Target, phosphoribosyl-ATP diphosphatase from Bacteroidota: MNKQIEHVRTFHEVYEVPMLNEPGMPSKDRQSLRLRLLSEELQEYKEACEKNDLIEVADSLVDLAYILFGTVLEHGLDKHFEAMFEEVQRSNLSKLDENGMPIKREDGKVLKGPNFFLPDLKGVLNEATV

Starting binder, a 75-residue miniprotein: SESLEEKIERATREAAAQIREIKREGRETGDYGAASANSFLVFWRFMKPVRRLLRDGGKSPALIFDAVRELPARV

A model of the two together, with the target as the first chain:
Amino acid sequence: MNKQIEHVRTFHEVYEVPMLNEPGMPSKDRQSLRLRLLSEELQEYKEACEKNDLIEVADSLVDLAYILFGTVLEHGLDKHFEAMFEEVQRSNLSKLDENGMPIKREDGKVLKGPNFFLPDLKGVLNEATV
Amino acid sequence: SESLEEKIERATREAAAQIREIKREGRETGDYGAASANSFLVFWRFMKPVRRLLRDGGKSPALIFDAVRELPARV
């Protein structure tokens, strides 16, 4: 379990913020709340950058991560988060060629190599039910 | 000029008024899910400026518990 997710879980427990026990969809009201919180923290980051205020940048990035992990917890995805992240990372790195090097188009865009595959998050989540 | 403590008290009073209104509307409409979610949103919006005030005033973050005690229940 990501240590930061555990800190956010403690906050959710102390302040009685709902969390699903298994992967799922919380109520539409909870989804709307989480979306609003994410949007507001992103706006705070934008404003901190406009003010050229590094301390406010740091504050907004931590709060954005805090809300992100709280959203993971509300969806009951916390126990799977590391495995999901690693699967996405494995997929992202599969864009490399046979020698482990990026394939780049002339404009710098990283192209998909011959061994590219999409992440299998359905598989990651189904393994947890066993 | 407003002292640090007066700024925190004002922010607390404003958040408390918003939460009480949200709960009243929830009771009137029966929409307790939305009332709970919107109350948490007000709570989160309250916490950020209070943290900034405490940081800028060189005060312990533990003082935020005093301000939180003055808020209505959020859930």

The site on the target is mostly helical. It has a hydrophobic patch made of Phe11, Tyr15, Val17, Leu33, Leu37, Tyr66 and Ile67, with Asp29, Arg30 and Arg36 at one side and an acidic stretch of Glu40, Glu41, Glu44, Glu56, Asp59 and Asp63 at another. The binder lays its second helix across this surface, and every mutation below is in the binder. All structures here, and all gains, losses and ties, are computed rather than measured.

The first variant combines Trp44Thr, Arg51Asn, Phe65Met and Val68Ile. Trp44 rests against target Phe11, Leu37, Asp63, Tyr66 and Ile67 and hydrogen-bonds to target Glu41. Arg51 forms salt bridges with target Asp59 and Asp63, while Val68 and, faintly, Phe65 touch target Tyr15. As a result of these mutations, predicted affinity falls sharply, and the binder cannot be placed reliably. Threonine is far too small to replace the indole, a likely cause, though the other changes may contribute.

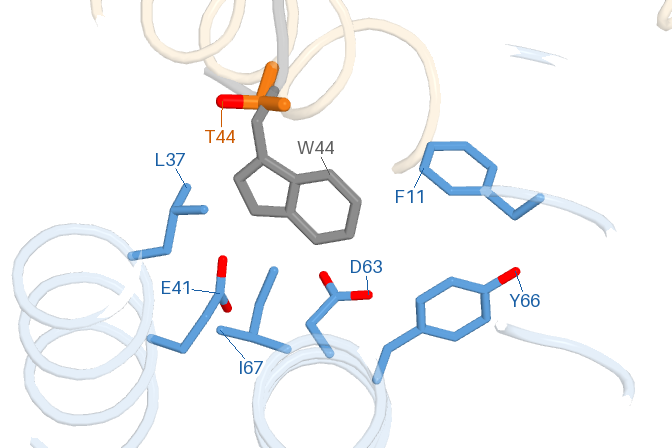
Trp44Thr, laid onto the earlier design's pose near target Phe11, Leu37, Glu41 and Tyr66, with the old side chain gray, the new one orange and target residues blue. In every panel, a dashed line is a polar contact in that particular model; only those that persist from model to model count as bonds in the text.

Next is Arg51Tyr alone, replacing the partner of target Asp59 and Asp63. On a quick pass, it seems to hurt predicted binding, and the pose becomes uncertain. A neutral ring cannot balance two carboxylates, which suggests that the arginine's charge matters.

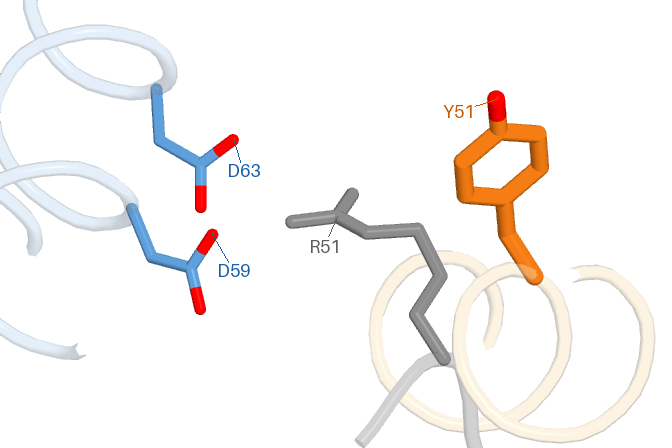
Arg51Tyr with target Asp59 and Asp63.

Gly33Ser comes with Lys48Ser. Gly33 grazes target Asp29, and Lys48 pairs with target Glu41 and Asp63. Swapped into the best design so far, the pair severely impairs modelled binding, leaving no dependable pose. Serine has neither lysine's reach nor its charge, so lost salt bridges are a plausible cause, but an effect at position 33 cannot be excluded.

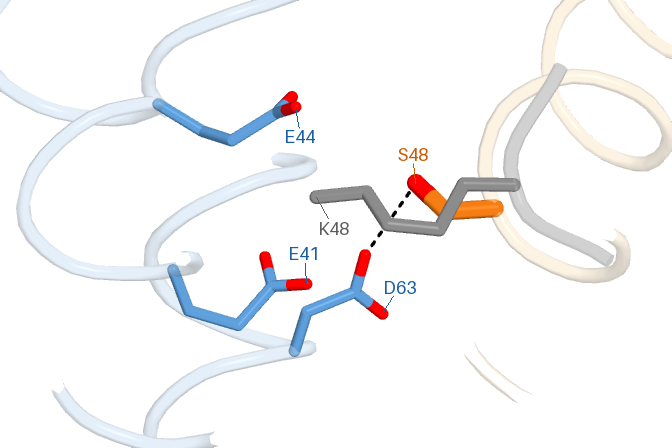
Lys48Ser with target Glu41, Glu44 and Asp63.

Phe43Arg changes a ring that lies against target Phe11 and Tyr15. This mutation is expected to weaken the complex, and no clear binding mode emerges. Putting a charge where aromatic rings meet probably sacrifices packing and makes the surface costlier to bury.

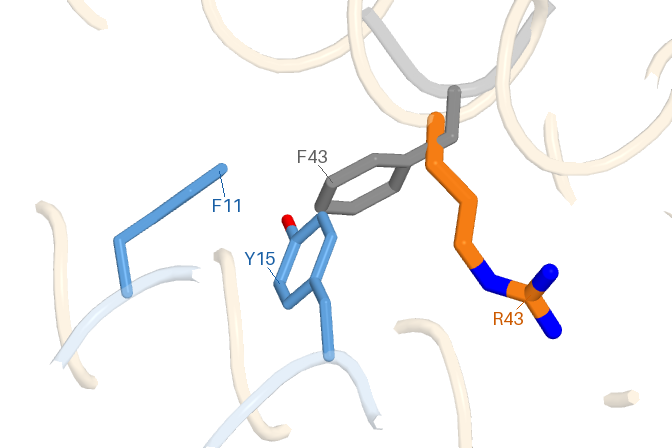
Phe43Arg with target Phe11 and Tyr15.

Ala34His alters a residue whose backbone hydrogen-bonds to target Asp29. Against the target, this form is predicted to perform on a par with the best design so far. The hydrogen bond survives, presumably because it needs no particular side chain. Binder Arg45 no longer sits near the like charge of target Arg36, without evident benefit, and Ala34 stays.

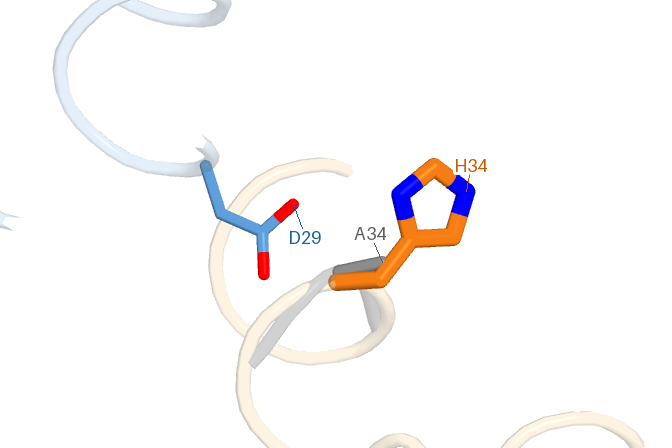
Ala34His with target Asp29.

The next variant carries Ala37His, Arg51Lys, Arg52His and Phe65Tyr. Ala37 sits against target Asp29 and Leu33, Arg51 pairs with target Asp59 and Asp63, Arg52 pairs with target Glu44, Glu56 and Asp59, and Phe65 skims target Tyr15. If we introduce all four, we see much looser computed binding and no trustworthy pose. Histidine may crowd position 37 and, being mostly neutral, is probably a poor substitute at 52.

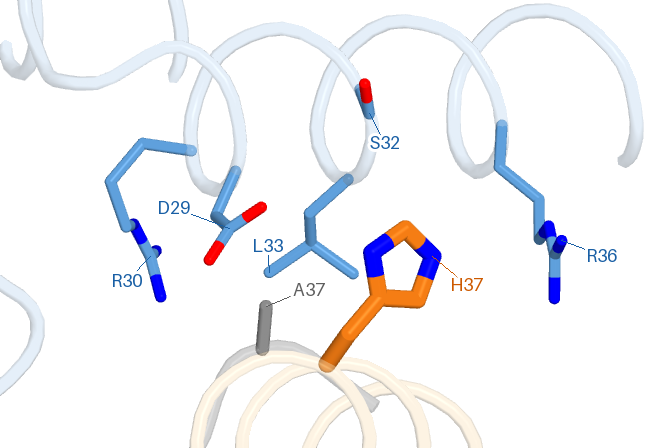
Ala37His with target Asp29, Arg30, Leu33 and Arg36.

Ser36Glu is paired with Gly57Ala. Ser36 just brushes target Arg30, and Gly57 has no lasting target contact. As a result of the pair, predicted affinity increases. Neither new residue holds a contact, so the interface does not explain the gain. Both substitutions generally favor helices and may steady the second helix. This becomes the best design so far.

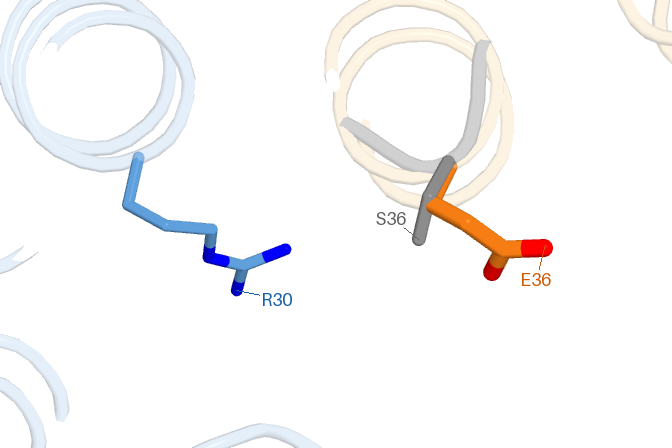
Ser36Glu with target Arg30.

Asp31Asn and Trp44Arg follow. Asp31 is in a loop, now clear of the target, while Trp44 still meets the target's hydrophobic patch and Glu41. A quick pass suggests that the pair badly hurts predicted binding, with the pose unresolved. Arginine could in principle pair with nearby acids, but like threonine it lacks the broad ring that the patch appears to need. Trp44Arg is the likelier cause, though it is not isolated.

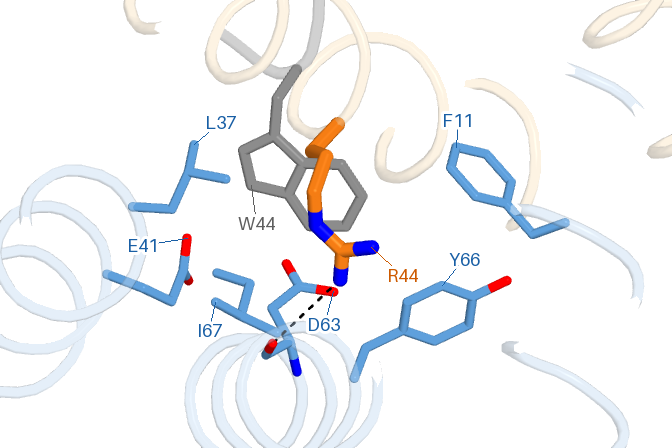
Trp44Arg with target Phe11, Leu37, Glu41, Asp63, Tyr66 and Ile67.

Phe43Trp, Arg45Glu, Met47Arg and Arg55Lys enter together. Phe43 touches target Phe11 and Tyr15, and Met47 also touches that Phe11. Arg45 pairs with target Glu40 close to target Arg36, and Arg55 contacts target Ile55, Glu56 and Asp59. Swapped into the best design so far, the set greatly impairs modelled binding, and the binder finds no settled position. Glu45 would face another acid and Arg47 would bring charge to an aromatic surface, so either could be responsible.

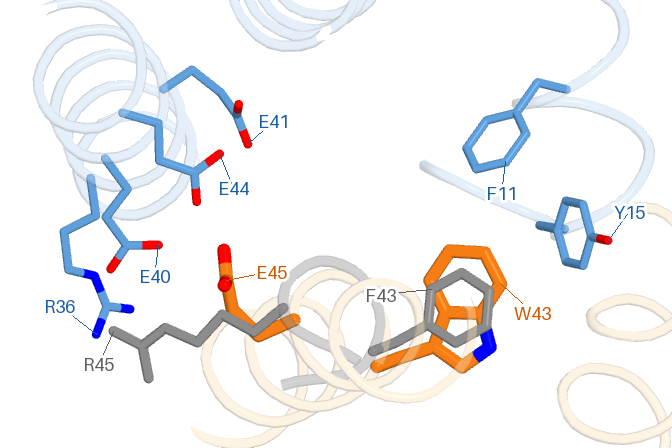
Arg45Glu and Phe43Trp with target Phe11, Tyr15, Arg36 and Glu40.

Another variant combines Leu41Ala, Met47Leu, Arg52Met and Val68Thr. On the target, Leu41 touches Arg36 and Leu37, Met47 touches Phe11, Arg52 pairs with Glu44 and Glu56, and Val68 touches Tyr15. These mutations are expected to weaken the complex. Leu47 keeps its contact and Thr68 hydrogen-bonds to target Tyr15, but Ala41 hardly reaches the surface. Met52 leans on target Asp59 with no charge to offer, and binder Lys48 loses its salt bridge to target Glu41. Thinner packing and lost ion pairs probably outweigh the new hydrogen bond.

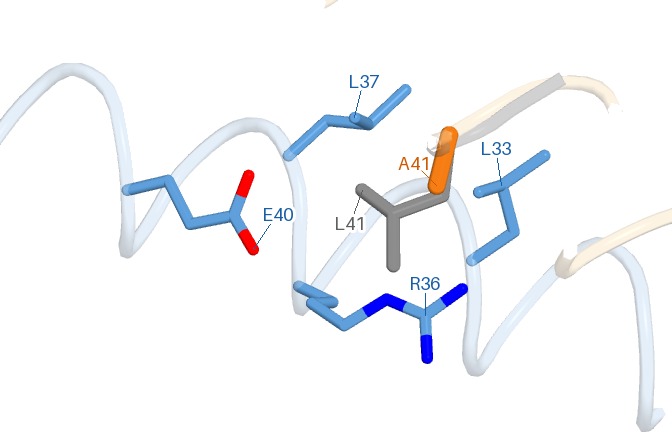
Leu41Ala with target Leu33, Arg36, Leu37 and Glu40.

Leu41Asn, Phe43Pro, Arg45Glu and Val68Asn come next. The original residues meet, respectively, the target's Arg36 and Leu37, its Phe11 and Tyr15, its Glu40, and its Tyr15. Against the target, this form is predicted to perform far worse than the best design so far, and its placement is unreliable. Three nonpolar contacts are disturbed, a charge is reversed and a proline enters the binding helix, leaving no way to single out a cause.

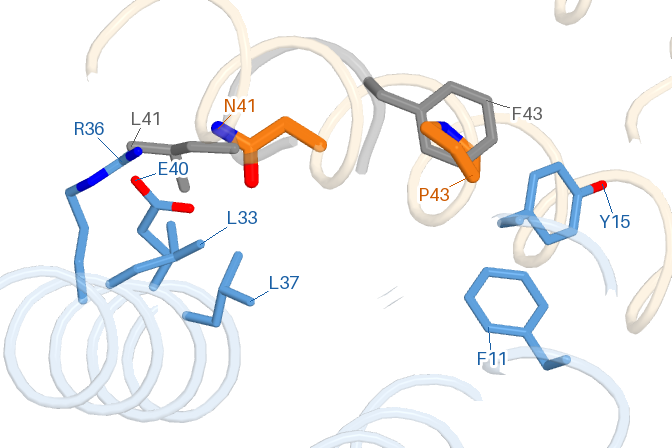
Leu41Asn and Phe43Pro with target Phe11, Tyr15, Leu33 and Leu37.

Pro49Ala changes a residue in the second helix that has no stable target contact. If we introduce it, we see tighter predicted binding. Ala49 makes no contact either, and binder Lys48 even loses its salt bridge to target Asp63. The likely benefit is structural, since alanine restores the backbone NH that proline lacks, amid the residues facing the target's acids. The mutation is carried forward.

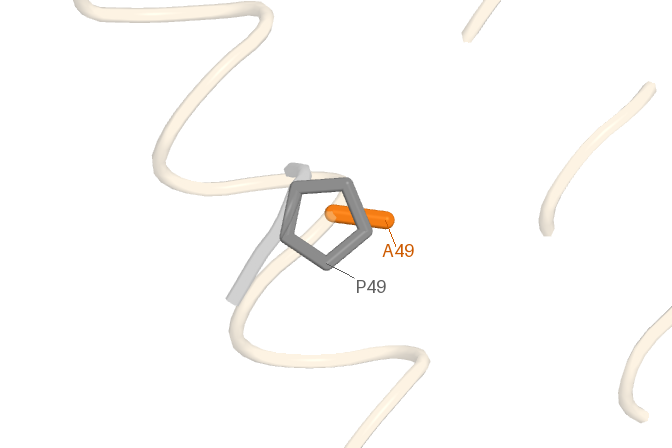
Pro49Ala, with no target residue close enough to be drawn.

Ala34Phe, Ala37Glu, Phe43Tyr and Arg51Lys are tried as a group. Ala34 and Ala37 both meet target Asp29, with Ala37 also against target Leu33. Phe43 lies on target Phe11 and Tyr15, and Arg51 now pairs with target Asp63. As a result of the four, computed affinity drops steeply and no convincing pose remains. Glu37 would put a larger, acidic side chain beside target Asp29, a plausible problem among several.

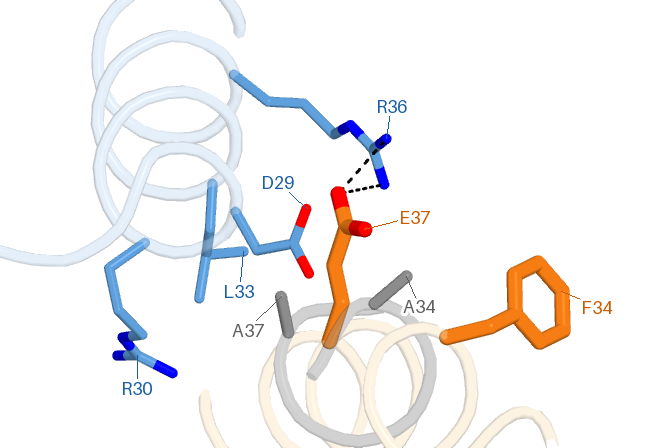
Ala37Glu and Ala34Phe with target Asp29, Arg30, Leu33 and Arg36.

Glu5Arg, Ala35Val, Phe43Leu and Ile64Val make up the next variant. Of the original residues only Phe43 holds onto the target, at Phe11 and Tyr15. On a quick pass, the set seems to hurt predicted binding. Leu43 loses target Phe11 and only grazes target Tyr15, although binder Phe65 now settles against that tyrosine. The other three new residues make no contact, so the missing ring is the most visible explanation, with effects on the fold still possible.

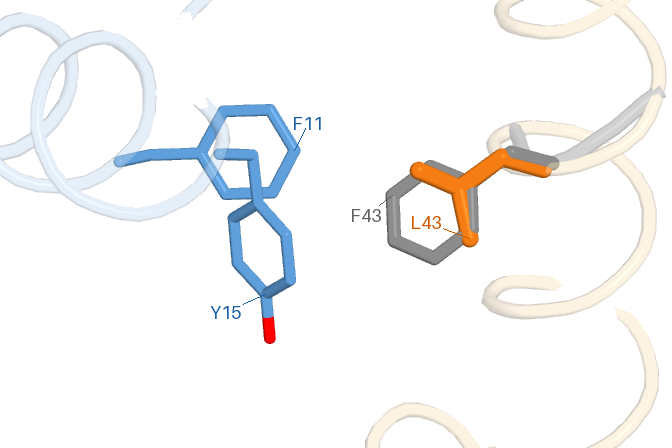
Phe43Leu with target Phe11 and Tyr15.

Glu36Tyr accompanies Leu41Ser. Glu36 now lightly touches target Arg30, and Leu41 rests on target Arg36 and Leu37. Swapped into the best design so far, the pair strongly impairs modelled binding. Tyr36 hydrogen-bonds to the backbone of target Glu16 and Val17 and contacts target Pro18. However, Ser41 scarcely reaches the leucine's partners, and binder Ala34 and Ala37 both let go of target Asp29. The new loop contacts apparently do not make up for a poorly seated helix.

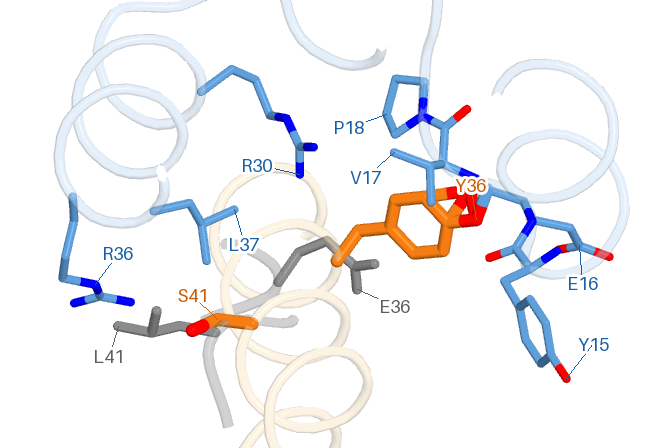
Leu41Ser and Glu36Tyr with target Glu16, Val17, Pro18, Arg36 and Leu37.

Ala37Ser is combined with Arg55His. Ala37 fits against target Asp29 and Leu33, and Arg55 pairs with target Glu56 and Asp59. The two mutations are expected to weaken the complex greatly. Ser37 keeps target Leu33 and hydrogen-bonds to the backbone of target Asp29, whereas His55 holds no contact. The lost salt bridges are the clearest suspect, though a hydroxyl at 37 may also carry a cost.

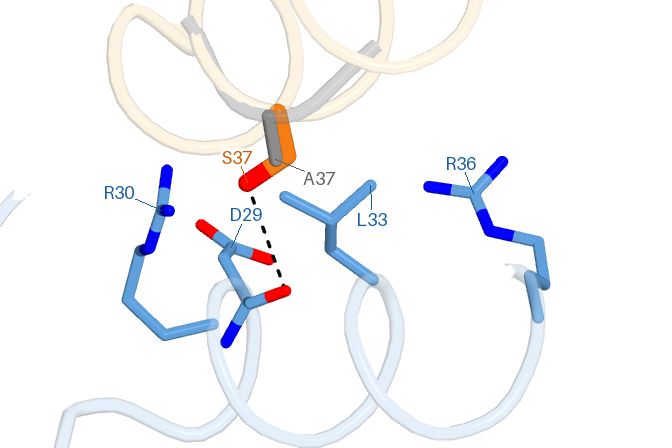
Ala37Ser with target Asp29, Arg30, Leu33 and Arg36.

Ala37Leu changes the same neighbor of target Asp29 and Leu33, this time alone. Against the target, this form is predicted to perform far worse than the best design so far. Leu37 of the binder touches the same two residues, but binder Ala34 loses its backbone hydrogen bond to target Asp29. The extra bulk probably props the helix away from the surface, which would also fit the histidine and glutamate variants.

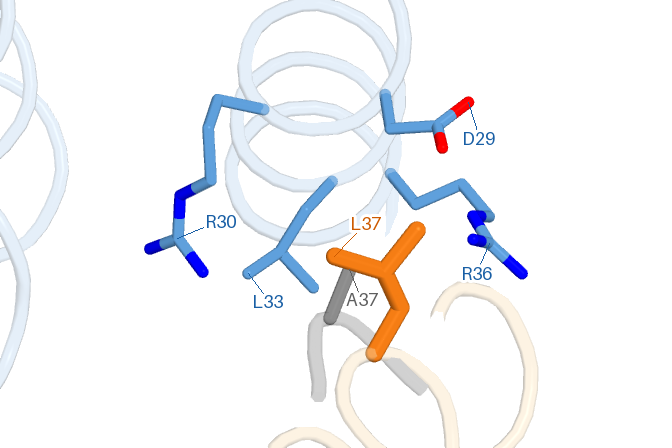
Ala37Leu with target Asp29, Arg30, Leu33 and Arg36.

Met47Ile, Ser60Pro, Ile64Leu and Pro72Arg are made together. Met47 touches target Phe11, and the other three have no regular target contact. If we introduce them, we see tighter predicted binding. Ile47 stays against target Phe11, Arg72 newly lies against target Tyr15, and Pro60 and Leu64 remain off the interface. The added contact, a proline removed from the third helix and a stiffer loop could each help, and none is tested separately. All four are kept.

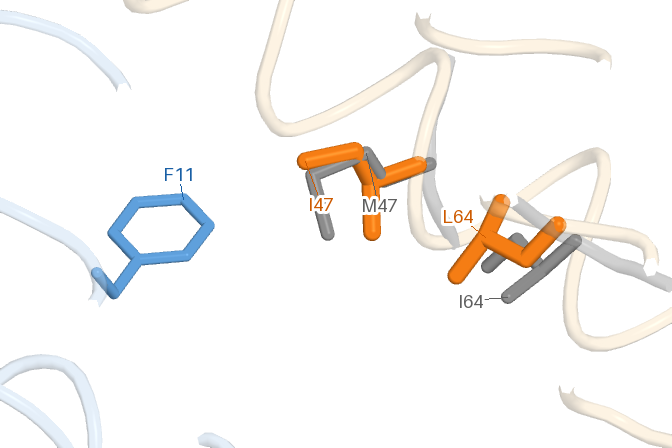
Met47Ile and Ile64Leu with target Phe11.

This variant is the best overall, with a confidently modelled interface and far better predicted binding than the start. It carries Ser36Glu, Met47Ile, Pro49Ala, Gly57Ala, Ser60Pro, Ile64Leu and Pro72Arg.

Final binder: SESLEEKIERATREAAAQIREIKREGRETGDYGAAEANSFLVFWRFIKAVRRLLRDAGKPPALLFDAVRELRARV

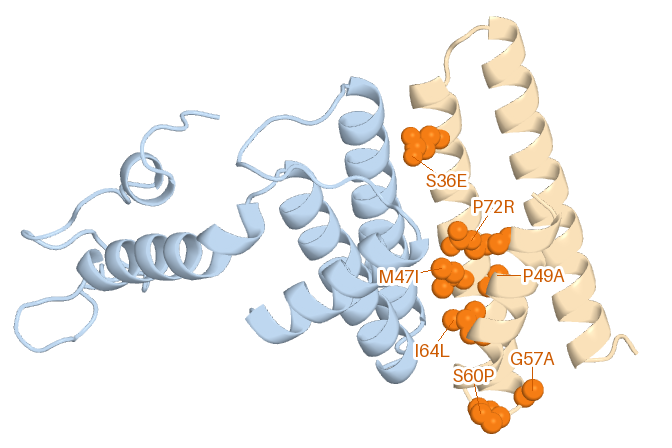
The final complex, with the target pale blue, the binder pale orange and side chains that differ from the start as orange spheres.

The predictions favor a binder with a regular helix that covers the target's hydrophobic patch. Trp44 spans that patch and hydrogen-bonds to target Glu41. Around it sit Phe40, which is never varied, Leu41 against target Leu33 and Leu37, Phe43 against target Tyr15, and a nonpolar residue at 47 against target Phe11. Val68 and Arg72 add cover on target Tyr15. Position 37 appears to need alanine's small size, letting the backbone at 34 reach target Asp29. Along the target's acidic stretch, the predictions favor long, positive side chains at binder positions 45, 48, 51, 52 and 55.

Single mutations argue against bulk at 37, arginine at 43, tyrosine at 51 and proline at 49. Combined mutations suggest, less firmly, avoiding replacement of Trp44, a smaller side chain at 41, and neutral or acidic residues opposite the target's acids. The predicted gains come with the main anchors left in place, and mostly with changes that may steady the helices presenting them.